# Fitting a nanobody to the helical face of a DUF4158 protein

The surface covered by this nanobody was a patch of helices and loops on a DUF4158 domain-containing protein from the Bacillus cereus group. It combined leucines and aromatic rings with polar and positively charged side chains.

Target sequence: MKHNLSTEDVSSVYTPTRSEMEWTSLKTKGTLQQLALLILLKTVQNLGFFTRISDIPPIIIKHIAQSAQLPIPIGVQPRYL

Starting nanobody: QVQLVETGGGLVQAGGSLRLSCATSGFLSKVLLAGWYRQAPGKERELVASIFINGITDYADSVKGRFTISRDNAKNTISLEMNSLKPDDTAVYYCNIVPLSPSDDDNWGQGTQVTVSS

Structure prediction before any mutation:
Amino acid sequence: MKHNLSTEDVSSVYTPTRSEMEWTSLKTKGTLQQLALLILLKTVQNLGFFTRISDIPPIIIKHIAQSAQLPIPIGVQPRYL
Amino acid sequence: QVQLVETGGGLVQAGGSLRLSCATSGFLSKVLLAGWYRQAPGKERELVASIFINGITDYADSVKGRFTISRDNAKNTISLEMNSLKPDDTAVYYCNIVPLSPSDDDNWGQGTQVTVSS
Repeated sequence: MKHNLSTEDVSSVYTPTRSEMEWTSLKTKGTLQQLALLILLKTVQNLGFFTRISDIPPIIIKHIAQSAQLPIPIGVQPRYL
Repeated sequence: QVQLVETGGGLVQAGGSLRLSCATSGFLSKVLLAGWYRQAPGKERELVASIFINGITDYADSVKGRFTISRDNAKNTISLEMNSLKPDDTAVYYCNIVPLSPSDDDNWGQGTQVTVSS
């Protein structure tokens, strides 16, 4: 995974669409589960294969959470890792 | 486009058990999240259970300890084992998936009716 991502690279590739934010909220029971699903969705769309959330650079996780207005996980890995 | 077919519903007495099955036309190994949903008359569809690609499961509070979701990637099926059924579990049950390349059009099957008599 790339380690020196710029803000423009993250925004151009990893921003969830409105549709993606809406249907992921309907398919999950909470904000942590929704964030986990969005992270997996956006990273697999970009990489073409499944990867563990623990291997995803925090800048990407933070961007997705902020874009979807979801809480940013701090200091604790989600149980979905 | 993935096709979803739910089976296994029926009429059962309270305290009974049913096992629902969902056949998918696509490869489950390429599915990020699969779930079972239910819709009772006059109510919105609600998530009952979900399973992530890494095997982690989650359940609605109302079904925890009674329902178990599982997936069989080789058979492209998603199952919901339902035990200790209550009349409040009466609904049409639907499966649904989140594929690698989801579209804006949500694809639902016809569902399977579960009726729990008291």

At the outset, binder F52 in CDR2 lay against target A36, L37 and L40, while CDR3 covered target W23 and K27. Numbering runs sequentially along each chain and follows no antibody scheme. All structures and outcomes here are computed predictions, plausible but untested by experiment. Each mutant was built on, and compared with, the best design so far, called the baseline.

## 1. N54F and I56V

Binder N54 had hydrogen-bonded to the backbone of target Y80, and I56 had rested against target R79 and Y80. Computationally, the mutant bound more favorably than the starting design, and it became the baseline.

F54 now lay against target F50, T51 and R52, while V56 still touched target Y80. Binder D58 lost its salt bridge to target R79, and binder K64 no longer sat near the like charge of target K29. Burying the new ring probably outweighed the lost polar bonds, although neither replacement was tested alone.

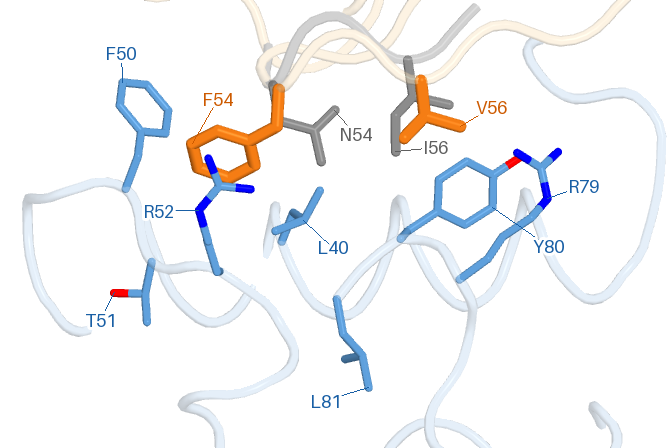
N54F and I56V near target F50, T51, R52 and Y80, with old side chains gray, new ones orange and target residues blue. In every panel, a dashed line is a polar contact in that particular model; the description keeps to bonds found in a majority of the models.

## 2. V98L, P102W and D106H

In CDR3, V98 had touched target W23, K27 and L37, P102 had touched W23, and D106 had formed a salt bridge with K27. The predicted outcome for binding was a large loss. The mutant could not be placed reliably, so crowding at position 98 and removal of the acidic charge were only possible explanations.

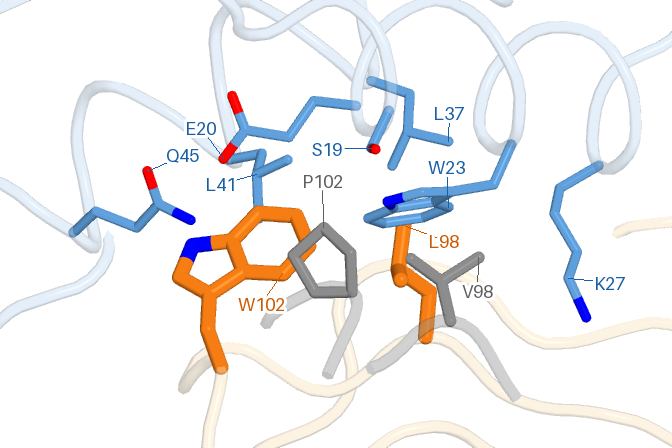
P102W and V98L laid onto the baseline's pose, near target W23, K27, L37 and L41.

## 3. K30Y and I53L

Binder K30 in CDR1 had only grazed target F50, whereas I53 in CDR2 had packed against it. Together, the replacements sharply lowered predicted affinity. No dependable arrangement emerged, leaving no contacts to explain why.

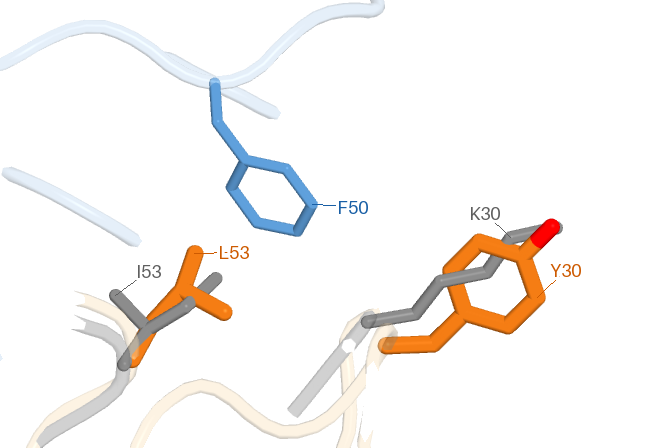
I53L and K30Y beside target F50.

## 4. K30F, F52Y and P99W

Binder K30 had skimmed target F50, F52 had covered target A36, L37 and L40, and P99 in CDR3 had lacked a steady partner. In the model, this mutant bound far less favorably than the baseline, and its position was uncertain. A tyrosine hydroxyl may have suited that nonpolar patch poorly, or losing proline may have reshaped CDR3.

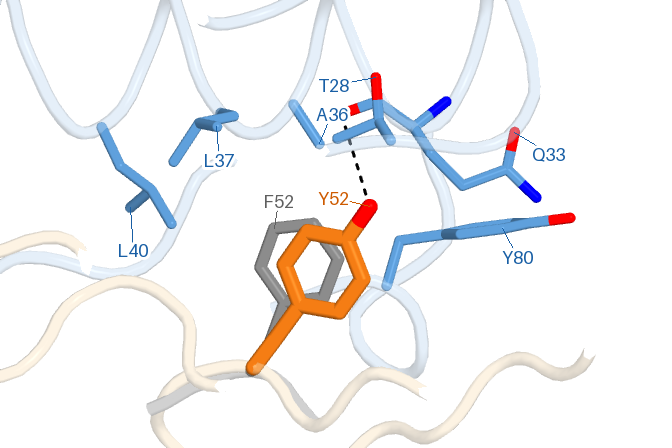
F52Y among target Q33, A36, L37 and L40.

## 5. V56M, D58Y and P102W

Binder V56, D58 and P102 had contacted target Y80, Q33 and W23, respectively. Against the baseline, the computed binding outcome was a heavy loss, with no trustworthy geometry. Exchanging a small acid for a bulky ring near the target's basic residues was one plausible cause.

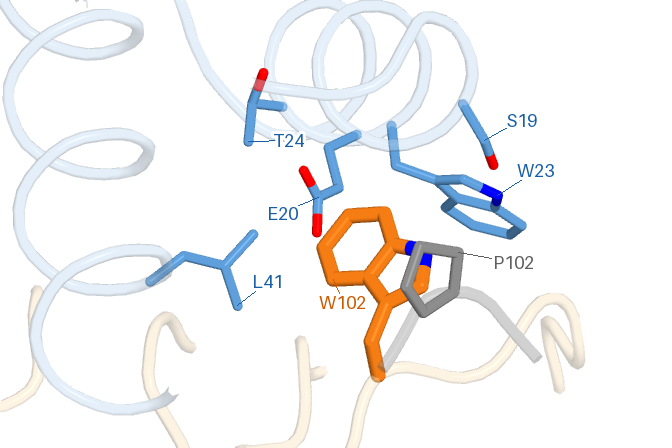
P102W near target S19, E20, W23 and L41.

## 6. L33F and P102W

Binder L33 in CDR1 had leaned on target L37, and P102 on target W23. These replacements left predicted affinity about unchanged and were not kept.

F33 reached target K27, T28, Q33 and L37, and W102 spread over target S19, E20, W23 and L41. Binder Y37, N96 and I97 gained contacts with target K27, while binder D58 left target Q33. The broader contact brought no net benefit, but it suggested that P102W alone did not explain the earlier losses.

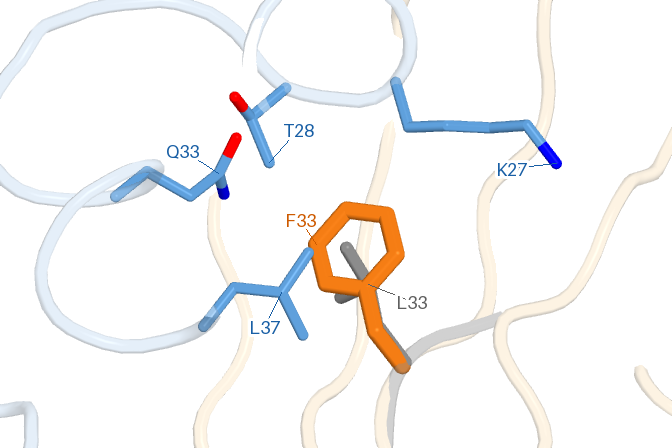
L33F beside target K27, T28, Q33 and L37.

## 7. S29F and I53F

Binder S29 in CDR1 had brushed target F50, and I53 had sat against it. Computationally, the mutant bound less favorably than the baseline. Both rings merely repeated the old contacts, and binder D58 regained its salt bridge to target R79, so the contacts did not account for the decline.

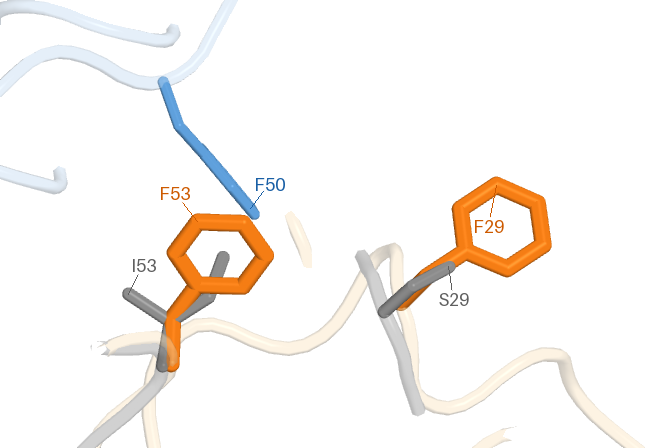
I53F and S29F around target F50.

## 8. K30I and I97E

Binder K30 and CDR3's I97 had made only glancing contact with target F50 and K27, respectively. The predicted result was a large loss of binding, and the complex was poorly defined. With so little contact at stake, the replacements may have disturbed the nanobody's own loops.

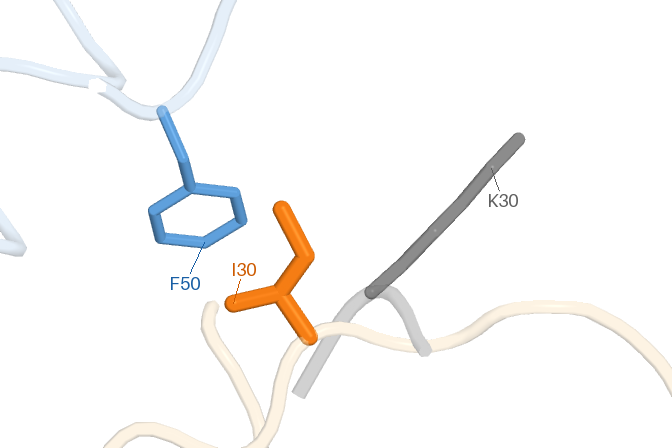
K30I next to target F50.

## 9. F52V and F54H

Binder F52 had lain over target A36, L37 and L40, and F54 over target F50, T51 and R52. Replacing both greatly reduced modelled affinity and left no credible placement. Valine was perhaps too short to reach the helix, and histidine too polar for the neighboring patch.

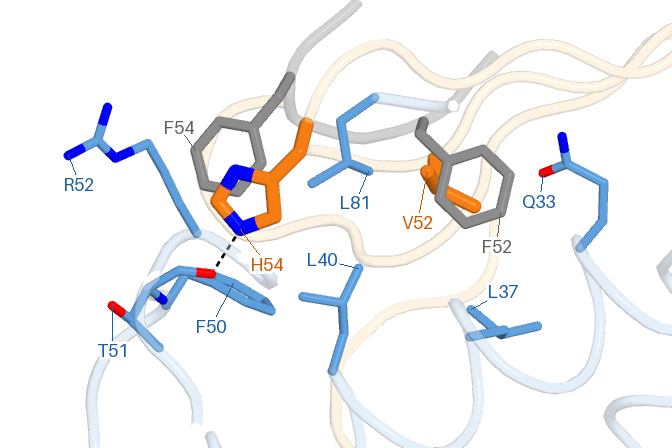
F54H and F52V near target L37, L40, F50 and R52.

## 10. K30F and V98W

Binder K30 had been at the fringe of target F50, while V98 had nestled among target W23, K27 and L37. The mutant was computed to bind less well than the baseline. Its contacts were uncertain, but tryptophan may have crowded position 98, as suspected for leucine.

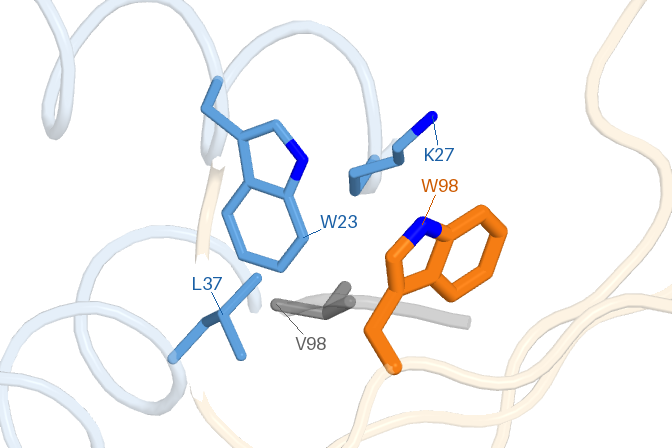
V98W among target W23, K27 and L37.

## 11. T57I and D58V

In CDR2, T57 had lightly touched target R79, and D58 had rested on target Q33. The expected outcome for binding was a loss. No reliable structure resulted, though the decline fitted the idea that position 58 preferred a polar side chain.

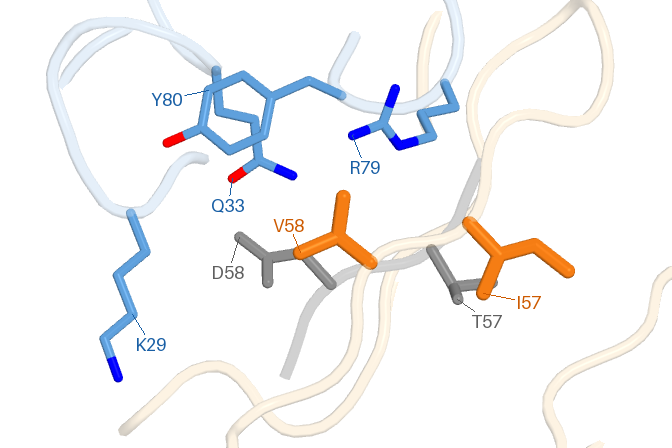
D58V and T57I near target K29, Q33 and R79.

## 12. F52M, V98S and P102I

Binder F52 had contacted target A36, L37 and L40, V98 had met target W23, K27 and L37, and P102 had met W23. These replacements greatly raised predicted affinity, and all three entered the baseline.

M52 kept the ring's partners and added target Q33. S98 touched only target W23, while I102 reached target S19, W23 and L41. Binder L32 gained contact with W23, and new hydrogen bonds joined binder Y37 to target K27 and the binder's T57 backbone to target Q33. Binder N96 and D106 lost their bonds to K27. Flexible methionine and small serine may have let the surfaces settle closer, but the credit belonged to the set.

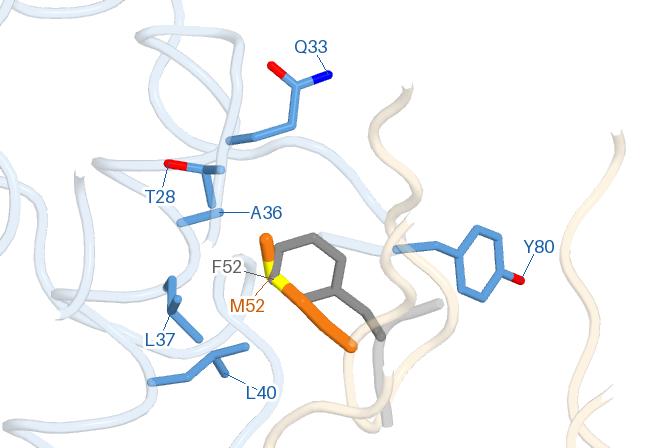
F52M beside target Q33, A36, L37 and L40.

## 13. T57Y and L100V

Binder T57 had bonded through its backbone to target Q33, and L100 in CDR3 had touched target V44 and F50. Computationally, the mutant bound comparably to the baseline, which stayed in place. Both positions kept those contacts, although binder D58 parted from target T28. The tolerance at position 57 probably reflected a bond that needed no particular side chain.

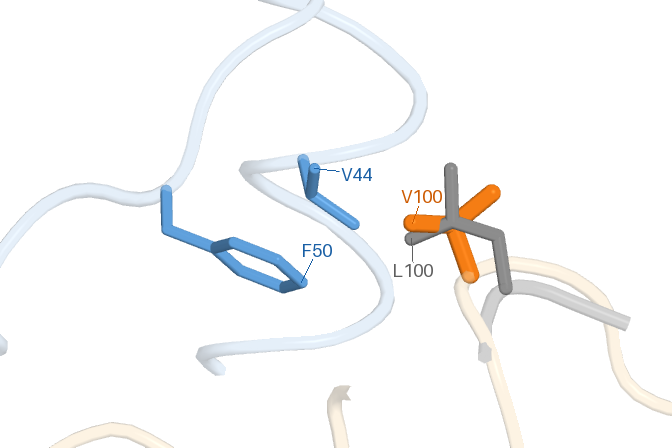
L100V next to target V44 and F50.

## 14. V31F and L32Y

In CDR1, V31 had grazed target F50, while L32 had fitted among target W23, L37, L40, L41 and F50. The modelled binding outcome was a large loss.

F31 remained peripheral, Y32 lost target L40 and L41, and binder Y37 lost its hydrogen bond to target K27. Tyrosine was likely too large and polar for this hydrophobic hollow, though F31 may have contributed.

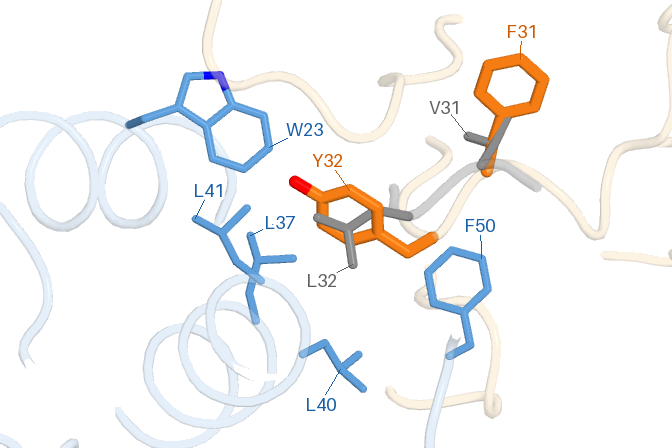
L32Y and V31F near target W23, L37, L40, L41 and F50.

## 15. K30R and L100S

Binder K30 had just reached target F50, and L100 had lain against target V44 and F50. The pair raised predicted affinity and was carried forward.

R30 still only brushed target F50, while S100 made faint contact with target L41, V44, Q45 and F50. These contacts did not explain the gain. Arginine preserved the positive charge, and serine may have suited a partly exposed rim.

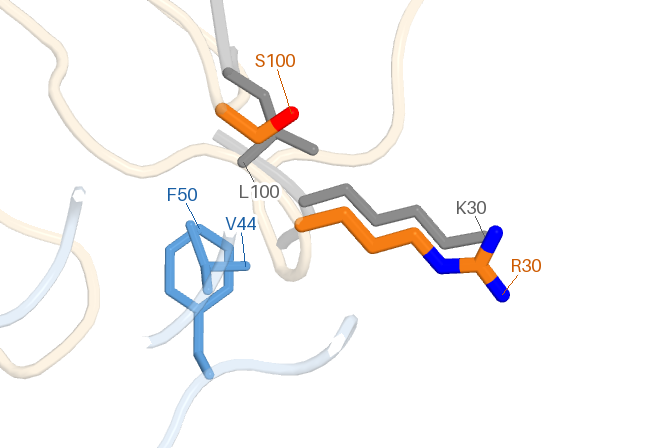
L100S and K30R near target V44 and F50.

## 16. L33Y, M52W and Y59E

Binder L33 had touched target W23, K27 and L37, M52 had spanned target Q33, A36, L37 and L40, and Y59 had skimmed target K29. In the model, the mutant bound much less favorably than the baseline and found no convincing position. Larger aromatic side chains may have overfilled the center of the interface.

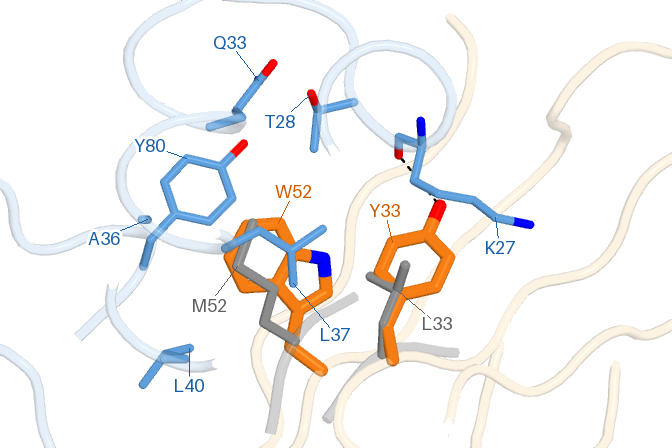
M52W and L33Y near target K27, Q33, L37 and L40.

## 17. D58L and S101W

Binder D58 had contacted target T28, K29 and Q33 and hydrogen-bonded to the backbone of target K29 and G30. S101 in CDR3 had scarcely reached target L41. The predicted outcome was a steep loss of binding, with the geometry unresolved. Leucine's side chain cannot make those hydrogen bonds, a likely cost, though the added tryptophan could also have interfered.

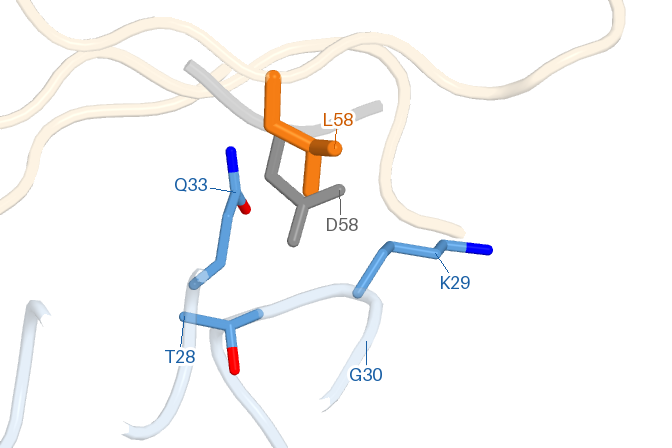
D58L beside target T28, K29, G30 and Q33.

## 18. L33F, F54L and Y59K

Binder L33 had met target W23, K27 and L37, F54 had covered target L40, F50, T51 and R52, and Y59 had grazed target K29. These replacements markedly lowered computed affinity.

F33 lost target W23, L54 retained only target R52, and K59 stayed marginal. The bond from binder T57 to target Q33 also disappeared. Because L33F had been tolerated earlier, albeit in another background, losing the ring at position 54 seemed the likeliest cause.

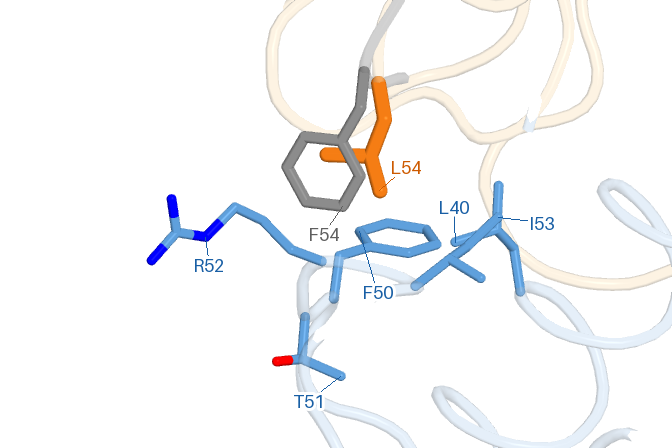
F54L near target L40, F50, T51 and R52.

## What this target wants from a binder

The best design was mutant 15, carrying K30R, F52M, N54F, I56V, V98S, L100S and P102I. It was predicted to bind far better than the starting nanobody, with a confidently modelled interface.

Final sequence: QVQLVETGGGLVQAGGSLRLSCATSGFLSRVLLAGWYRQAPGKERELVASIMIFGVTDYADSVKGRFTISRDNAKNTISLEMNSLKPDDTAVYYCNISPSSISDDDNWGQGTQVTVSS

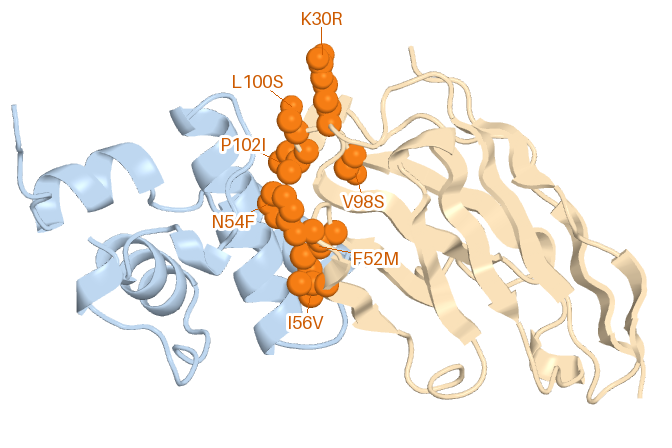
The final complex, with the target pale blue, the binder pale orange and side chains that differ from the start as orange spheres.

The predictions favored flexible nonpolar side chains over the target's L37 and its neighbors: leucine at binder positions 32 and 33, and methionine at 52. Alongside, they favored isoleucine at 53 and phenylalanine at 54 against target F50, and a small serine at 98 with isoleucine at 102 against target W23. Polar contacts completed the interface, with binder D58 holding the backbone of target K29 and G30, and binder Y37, S50 and D105 engaging target K27.

The predictions argued against tyrosine at binder position 32, larger rings or valine at 52, added bulk at 98, removal of the phenylalanine at 54, and hydrophobic or aromatic replacements for the charges at 30 and 58. Every mutant combined replacements, so each of these preferences remains an inference.